Designing an antibody Fv against a carrier domain-containing protein

A lone tryptophan, flanked by two aspartates, marks the site on this target, a carrier domain-containing protein. It lies in a loop beside helices bearing both acidic and hydrophobic side chains. All structures here are predicted, and every effect comes from a computed assessment of the interface, not a measurement.

Target sequence: MTTALAGTAEFRTLLEEELGLYLEEEDLDRPLDDFPDWDSVLLLRLVTVVERVVGRRIPVADLLEVRTFRQMHQVVTEP

Starting design: VH: QVQLVQSGAEVKKPGASVKVSCKAFGYTFTNYPIHWVRQAPGQGLEWVGWIRPYNGNTNYAQKFQGRVTMTRDTSISTAYMELSRLRSDDTAVYYCARLVPWKGFFDIWGQGTMVTVSS VL: DIQMTQSPSSVSASVGDRVTIACRASESVFFLLNWYQQRPGKAPQLLIYAASLLQSGVPSRFSGSGSGTDFTLTINSLQPEDFATYYCQQTNFGLSTFGGGTKLEIK

Modelled complex:
């Protein structure tokens, strides 16, 4: 059974396990500027993992314009 | 209002060292890597390296390994690049630039610092 | 270090012309490729990021394409302000490298 990325808990688990990013739930609303380890290499890895998990292309242009990890979750899960 | 301001022009003799400063204004200095790029007269852009002000970690282009040292002082939001054992082909304008980590581009550049190495 | 090769090194063209500039990386940089414009005496300015995305305020006559190792910048219908030097750049894998530049001159 795969309910990958359905909620923020699953998204935080993916960030932790695949990218080594450890975020509390309230961190999801902080500006990305506050996370100096978040960079284009991790973005590329996120895209690769998410596309494998969800089985479709995700909109990289929209990911580059998000301001928070919560918005990032919304982009990767949008129908 | 977000800007990088560099120290003034330098004239050095071969064998000397130069240290260029880059002061950040209008943003949280520790959140953005600072890259250094040089340009010899009439030539292209050449990447020198970066420093991550948060922790002081650096990475240098292979050409500059052993001659360049990048440091920062977070209390005054300033990055530094020191180049040692100067030679005439180090004559260039040296730029600092802020990297936007998640987009992978330089959005703010300093005005440049001319370093002239002559006998 | 990743090598970035730009071609041509210079181009002579007229206002209204279409110009294509190529950039090749020695190993894959995926979509992490940027294009900068530099006017004499000025710092470079970003035109295109992530291979094909226009920076805010950049005219639509500029476009970028490619992924992996082969990238192009295209300028449709050249304007007088487009005569400058253009650089590709990669910032992948903890390194940053510029192409050698393409000087675009008025014919």
């Amino acid at each position: 059974m795969t309910t990958a990325l359905a909620g923020t808990a699953e998204f935080r688990t993916l960030l932790e396990e695949e990218l080594g990013l450890y975020l509390e739930e309230e961190d999801l609303d902080r500006p990305l500027d506050d996370f100096p380890d978040w960079d284009s290499v991790l973005l590329l890895r996120l895209v690769t993992v998410v596309e494998r998990v969800v089985g479709r292309r995700i909109p990289v242009a929209d990911l580059l314009e998000v301001r928070t990890f919560r918005q990032m979750h919304q982009v990767v899960t949008e129908p | 209002q977000v800007q990088l301001v560099q120290s003034g022009a330098e004239v050095k003799k071969p064998g000397a060292s130069v240290k260029v400063s880059c002061k950040a204004f209008g943003y949280t200095f520790t959140n953005y890597p600072i890259h250094w790029v040089r340009q010899a007269p009439g030539q292209g852009l050449e990447w020198v390296g970066w420093i991550r002000p948060y922790n002081g970690n650096t990475n240098y282009a292979q050409k500059f390994q052993g001659r360049v040292t990048m440091t920062r002082d977070t209390s005054i939001s300033t990055a530094y690049m020191e180049l040692s054992r100067l030679r005439s082909d180090d004559t260039a304008v040296y730029y600092c630039a802020r990297l936007v980590p998640w987009k992978g581009f330089f959005d703010i550049w300093g005005q440049g610092t001319m370093v002239t190495v002559s006998s | 270090d990743i090598q970035m090769t730009q071609s041509p090194s210079s181009v002579s063209a007229s206002v209204g012309d279409r110009v294509t500039i190529a950039c090749r990386a020695s190993e894959s940089v995926f979509f992490l490729l940027n294009w900068y414009q530099q006017r004499p005496g000025k710092a470079p300015q970003l035109l295109i990021y992530a291979a094909s995305l226009l920076q805010s305020g950049v005219p639509s006559r500029f476009s970028g394409s490619g992924s992996g190792t082969d990238f192009t910048l295209t300028i449709n219908s050249l304007q007088p302000e487009d005569f400058a030097t253009y650089y590709c750049q990669q910032t992948n894998f903890g390194l940053s490298t510029f192409g050698g530049g393409t000087k675009l001159e008025i014919k």

HC and LC mark the antibody's heavy and light chains, each numbered sequentially, and residues without a chain label belong to the target. Each variant is built on and compared with the template, the best design so far.

HC R52 in CDR-H2 forms a salt bridge with D39, and HC G104 in CDR-H3 grazes S40. Is HC R52Q + HC G104H predicted to bind worse than the starting template? Yes, far worse, and no reliable pose emerges. The lost charge pair or crowding by histidine could be responsible.

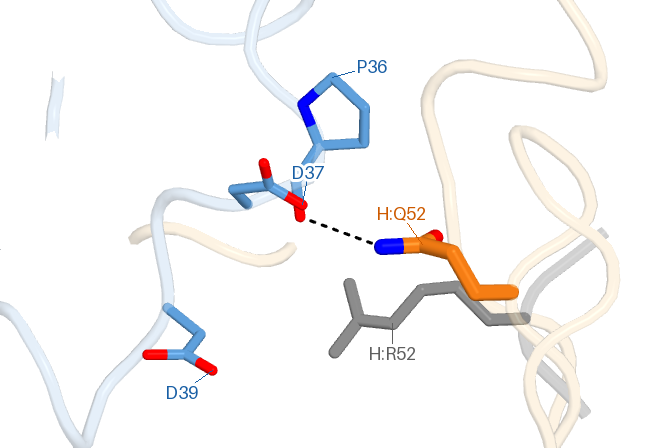
HC R52Q beside target P36, D37 and D39, with the old side chain gray, the new one orange and target residues blue. Only one of the repeated predictions is pictured each time, with dashes for its possible hydrogen bonds; some don't hold up in repeat predictions, and the text doesn't count them.

LC L32 in CDR-L1 rests against S40, and LC N92 in CDR-L3 just reaches V41. Would LC L32R + LC N92R be preferred for engaging the target? No, the template is predicted to bind far better. The variant cannot be placed with confidence, perhaps because two long, charged side chains fit poorly against this uncharged patch.

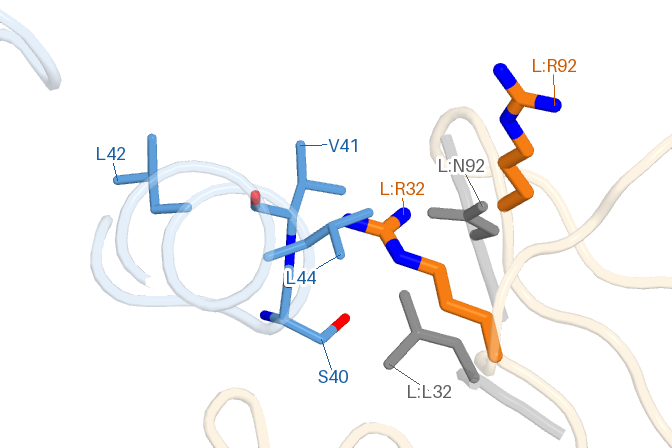
LC L32R + LC N92R laid onto the template's pose, near target S40, V41, L42 and L44.

What does HC R52Y + LC L32F, replacing the arginine paired with D39 and the leucine against S40, do to binding? It enhances predicted binding, and the variant becomes the template. HC Y52 lies against P36 and hydrogen-bonds to its backbone, LC F32 reaches both S40 and L43, and HC K103 gains a hydrogen bond to the L64 backbone. Aromatic rings suit proline and leucine surfaces, which may outweigh the lost salt bridge, though neither mutation can be credited alone.

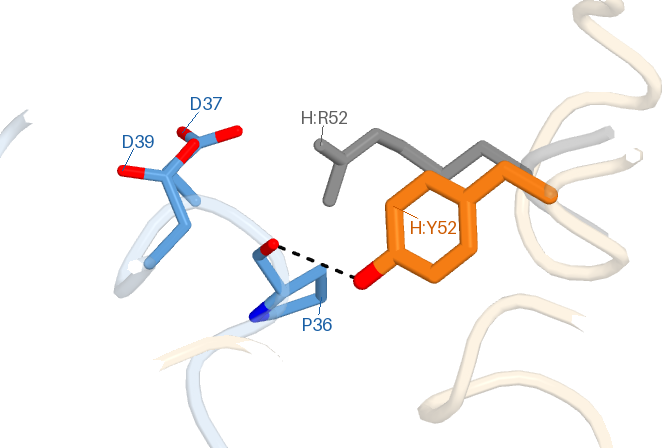
HC R52Y beside target P36, D37 and D39.

HC Y52L + LC F32H + LC A50V replaces those rings at P36 and at S40 and L43, along with a CDR-L2 alanine that brushes L64. How does binding fare? It is predicted to be greatly impaired, with no dependable pose. Leucine cannot supply tyrosine's hydrogen bond, histidine is more polar than phenylalanine, and valine adds bulk, so any of them might contribute.

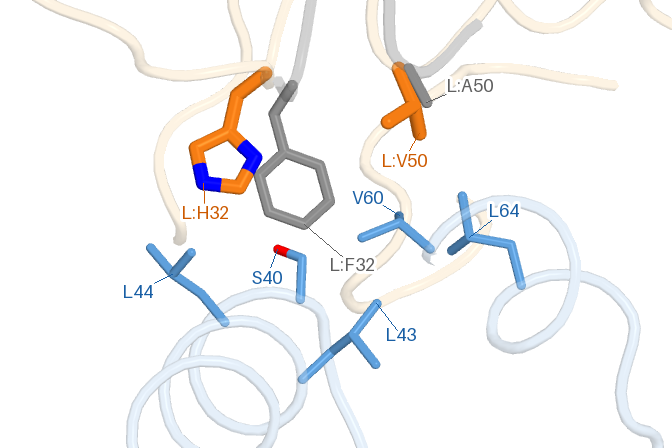
LC F32H + LC A50V laid onto the template's pose, near target S40, L43, L44, V60 and L64.

HC G104 has no consistent target contact in this template. Could HC G104L cost the antibody some grip? Yes, the modelled grip loosens sharply and the pose becomes uncertain. With its present neighbours, this loop position may need glycine's small size or flexibility.

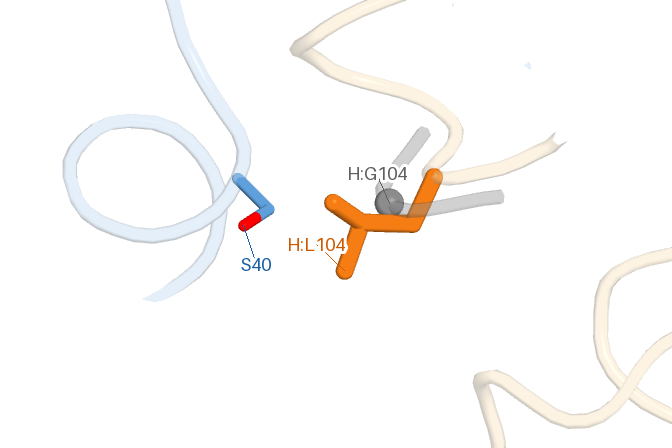
HC G104L beside target S40.

In CDR-H3, HC P101 touches D39 and shares a backbone hydrogen bond with S40, while HC W102 lies against target L32, D33, W38 and D39. Is HC P101Y + HC W102M worse than the template? Yes, predicted binding is far worse, and no convincing complex forms. Methionine probably cannot replace the broad indole ring, although the proline substitution may also hurt.

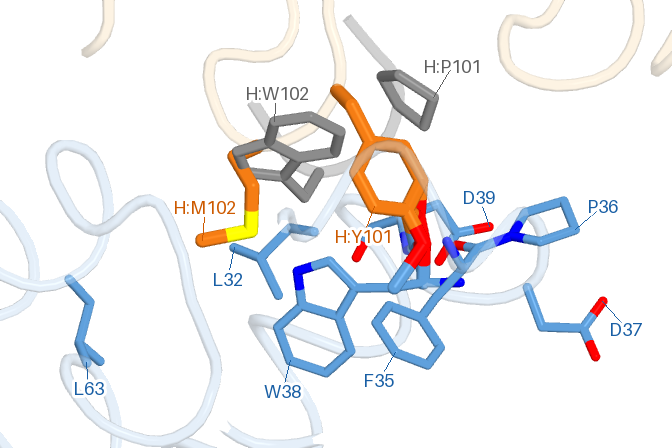
HC P101Y + HC W102M near target L32, F35, P36, W38, D39 and L63.

HC W102S + LC F31L removes the same tryptophan and a CDR-L1 phenylalanine touching L44 and V60. Would this variant be preferred? No, the template is expected to bind far better, and the variant has no trustworthy pose. Serine likely leaves the tryptophan's space empty, but its effect cannot be separated from the LC mutation here.

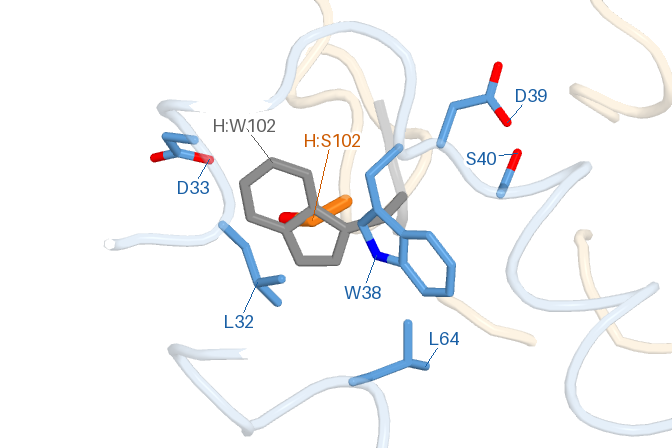
HC W102S near target L32, D33, W38, D39, S40 and L64.

HC P101 contacts D39 and the S40 backbone, HC G104 has no steady partner, and LC F93 in CDR-L3 touches V41. What does HC P101N + HC G104L + LC F93D do to binding? It enhances predicted binding, and all three mutations enter the template. HC N101 keeps the backbone bond to S40, HC L104 settles against that serine, and LC D93 makes no lasting contact. HC W102 trades packing against D33 for a hydrogen bond to it and also reaches L43 and L64. HC Y52 loses its packing against P36, as does LC F30 against L44.

HC G104L was harmful alone, so its effect appears to depend on context. Removing the rigid proline may let the loop accommodate leucine, although a contribution from LC F93D cannot be excluded.

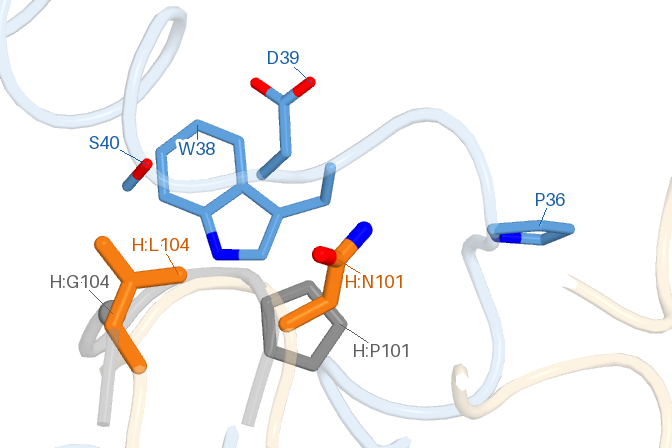
HC P101N + HC G104L near target P36, W38, D39 and S40.

HC K103 in CDR-H3 lies along L64 and hydrogen-bonds to its backbone. Could HC K103W weaken the grip? Yes, the computed grip loosens greatly, leaving no credible pose. A bulky ring probably cannot reproduce lysine's combination of a slender chain and a hydrogen-bonding tip.

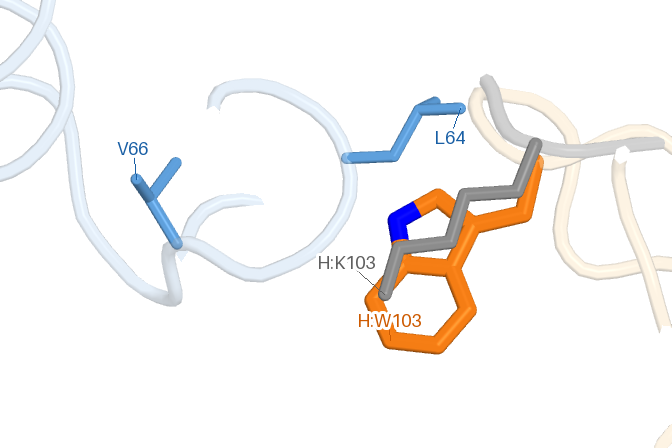
HC K103W laid onto the template's pose, near target L64 and V66.

LC F31 now touches V60 and L64. What is the binding outcome of LC F31I? Predicted binding improves, and the mutation is kept. LC I31 touches only V60, while LC F30 gains contact with V60 and HC Y52 again rests on P36. LC L53 shifts from A61 to E65, HC W102 loses L43, and LC F32 loses S40. The smaller, branched side chain may let the whole interface seat better, since its own contacts do not explain the gain.

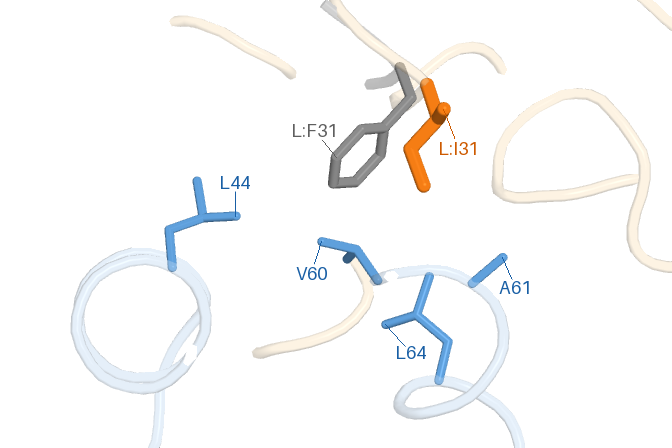
LC F31I near target L44, V60, A61 and L64.

HC V100 in CDR-H3 only skims D33. Is HC V100R worse at binding than the template? Yes, it is predicted to be far worse. The arginine does form a salt bridge with D33, but HC W102 loses its hydrogen bond to that aspartate and picks up contact with V66. The new charge pair seems to come at the expense of a more useful tryptophan arrangement.

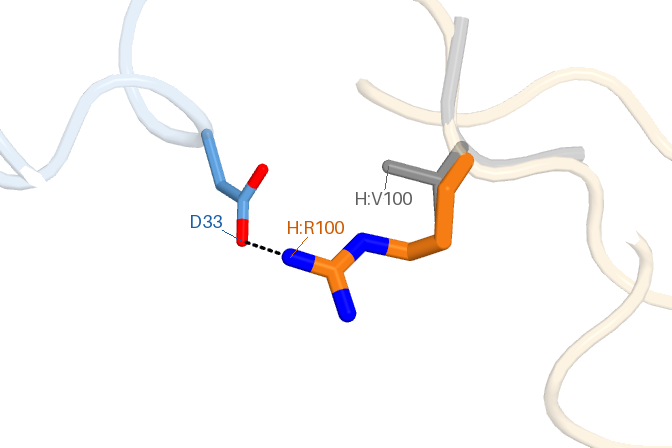
HC V100R beside target D33.

LC I31 touches V60, and LC L53 in CDR-L2 touches L64 and E65. Would LC I31F + LC L53I be preferred for engaging the target? No, the template is predicted to bind better. LC F31 regains L64 and LC F32 regains S40, but LC F30 loses V60 and LC I53 touches only L64. This partly undoes the earlier rearrangement, consistent with isoleucine suiting LC position 31, though LC L53I may share the blame.

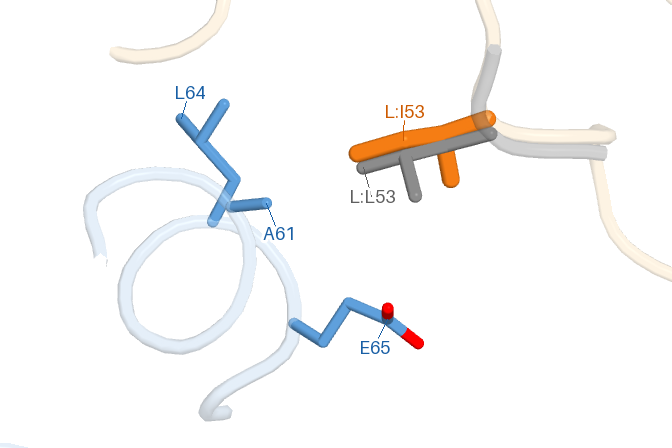
LC L53I near target A61, L64 and E65.

HC Y52 holds P36, HC N101 contacts D39 and the S40 backbone, and LC L53 meets L64 and E65. What does HC Y52R + HC N101P + LC L53I do to binding? It severely impairs predicted binding, and the pose is unresolved. Both HC mutations restore starting residues, which may no longer fit their surroundings. Proline, for instance, is again paired with HC L104, a combination that fared badly before.

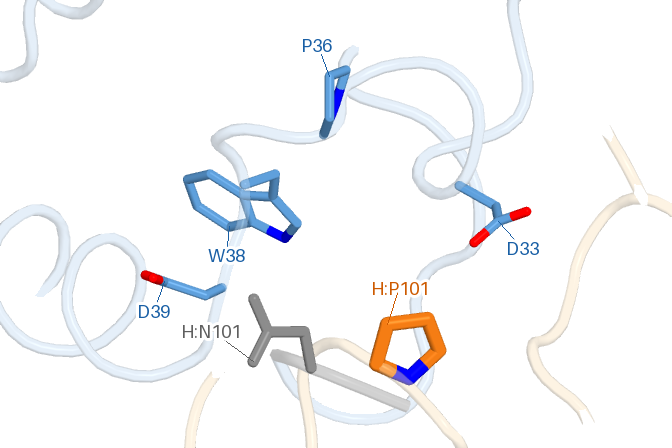
HC N101P near target D33, P36, W38 and D39.

HC Y32 in CDR-H1 and HC W102 both hydrogen-bond to D33, and the tryptophan also contacts target L32, W38, D39 and L64. How does HC Y32K + HC W102P turn out? Modelled binding is greatly impaired, with no reliable placement. The likely cost is losing two aromatic partners of D33, and proline may also distort the loop.

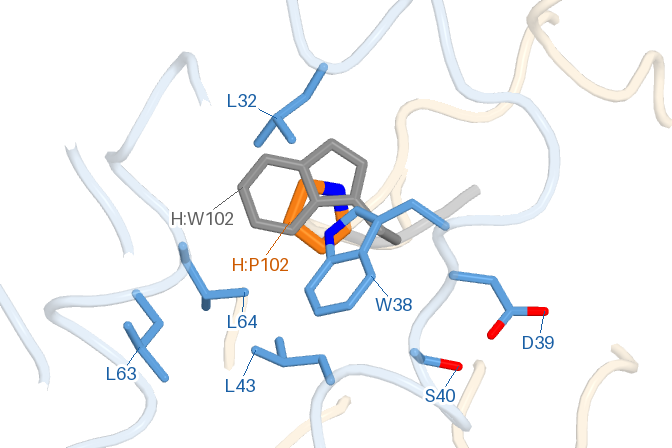
HC W102P near target L32, W38, D39, L43, L63 and L64.

HC N101 sits at D39 and S40, LC F30 at V60, and LC L53 at L64 and E65. Could HC N101K + LC F30W + LC L53Y cost some grip? Yes, the predicted grip is much looser. HC K101 adds hydrogen bonds to the F35 and W38 backbones and packing against P36 and W38, LC W30 touches L44 and V60, LC Y53 touches A61 and E65, and HC W102 reaches V66. However, HC Y52 no longer rests on P36, nor LC I31 on V60. The larger side chains may displace better-fitting neighbours, but the contacts alone do not explain so large a drop.

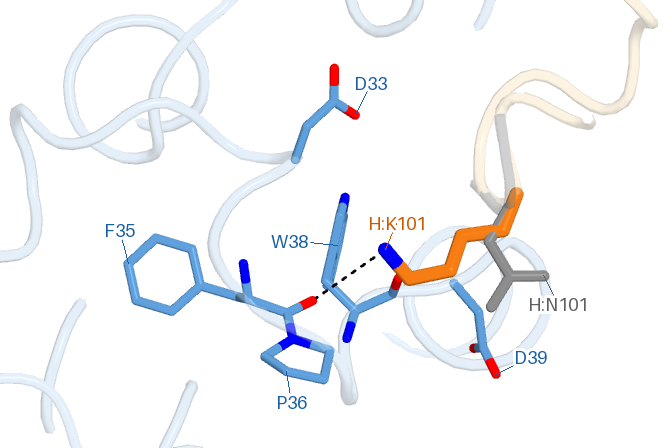
HC N101K near target D33, F35, P36, W38 and D39.

HC W102S, now alone, removes the ring that bonds to D33 and lies against target L32, W38, D39 and L64. Is this variant worse than the template? Yes, predicted binding is far worse, with no well-defined pose. This isolates the tryptophan's importance: serine can donate a hydrogen bond but is presumably too small to span these residues.

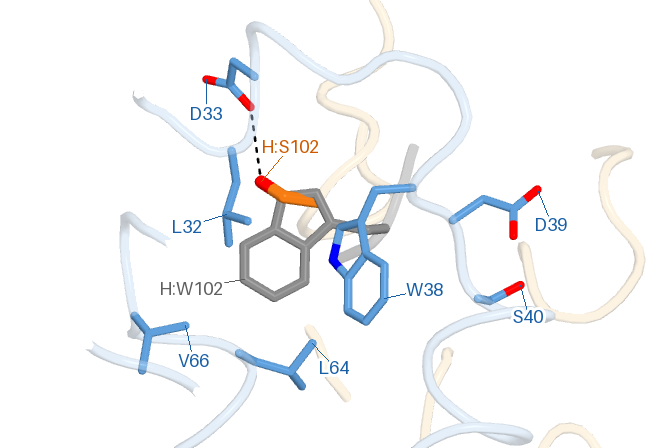
HC W102S near target L32, D33, W38, D39, L64 and V66.

The best design carries HC R52Y + HC P101N + HC G104L + LC F31I + LC L32F + LC F93D. It is predicted to bind far better than the starting design, with a confidently modelled interface.

Final design: VH: QVQLVQSGAEVKKPGASVKVSCKAFGYTFTNYPIHWVRQAPGQGLEWVGWIYPYNGNTNYAQKFQGRVTMTRDTSISTAYMELSRLRSDDTAVYYCARLVNWKLFFDIWGQGTMVTVSS VL: DIQMTQSPSSVSASVGDRVTIACRASESVFIFLNWYQQRPGKAPQLLIYAASLLQSGVPSRFSGSGSGTDFTLTINSLQPEDFATYYCQQTNDGLSTFGGGTKLEIK

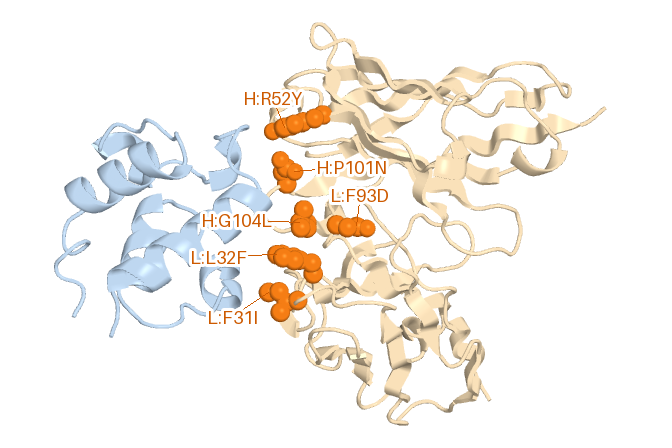
The whole final complex, with the target pale blue, the antibody pale orange and side chains that differ from the start as orange spheres.

The predictions favor an interface centred on tryptophan at HC 102, bridging target L32, W38, D39 and L64 while hydrogen-bonding to D33. HC N31 and HC Y32 also hold D33, and lysine at HC 103 engages L64 and its backbone. At S40, the favored arrangement is a backbone bond from HC N101 with packing from HC L104, a pair that arrived together with LC D93. Tyrosines at HC 52 and HC 54 cover P36. On the helical side, hydrophobic LC F30, LC I31 and LC L53 cover V60, L64 and E65, with isoleucine preferred to phenylalanine at LC 31. LC F32 is retained, though its own contribution is unclear.

The predictions disfavor replacing HC W102, putting tryptophan at HC 103, and combining HC L104 with proline at HC 101. They also give no support to adding positive charge simply because the site is acidic: every variant that introduces arginine or lysine fares far worse, although only HC V100R tests this alone. New contacts appear most useful when they leave the central tryptophan and its neighbours well seated.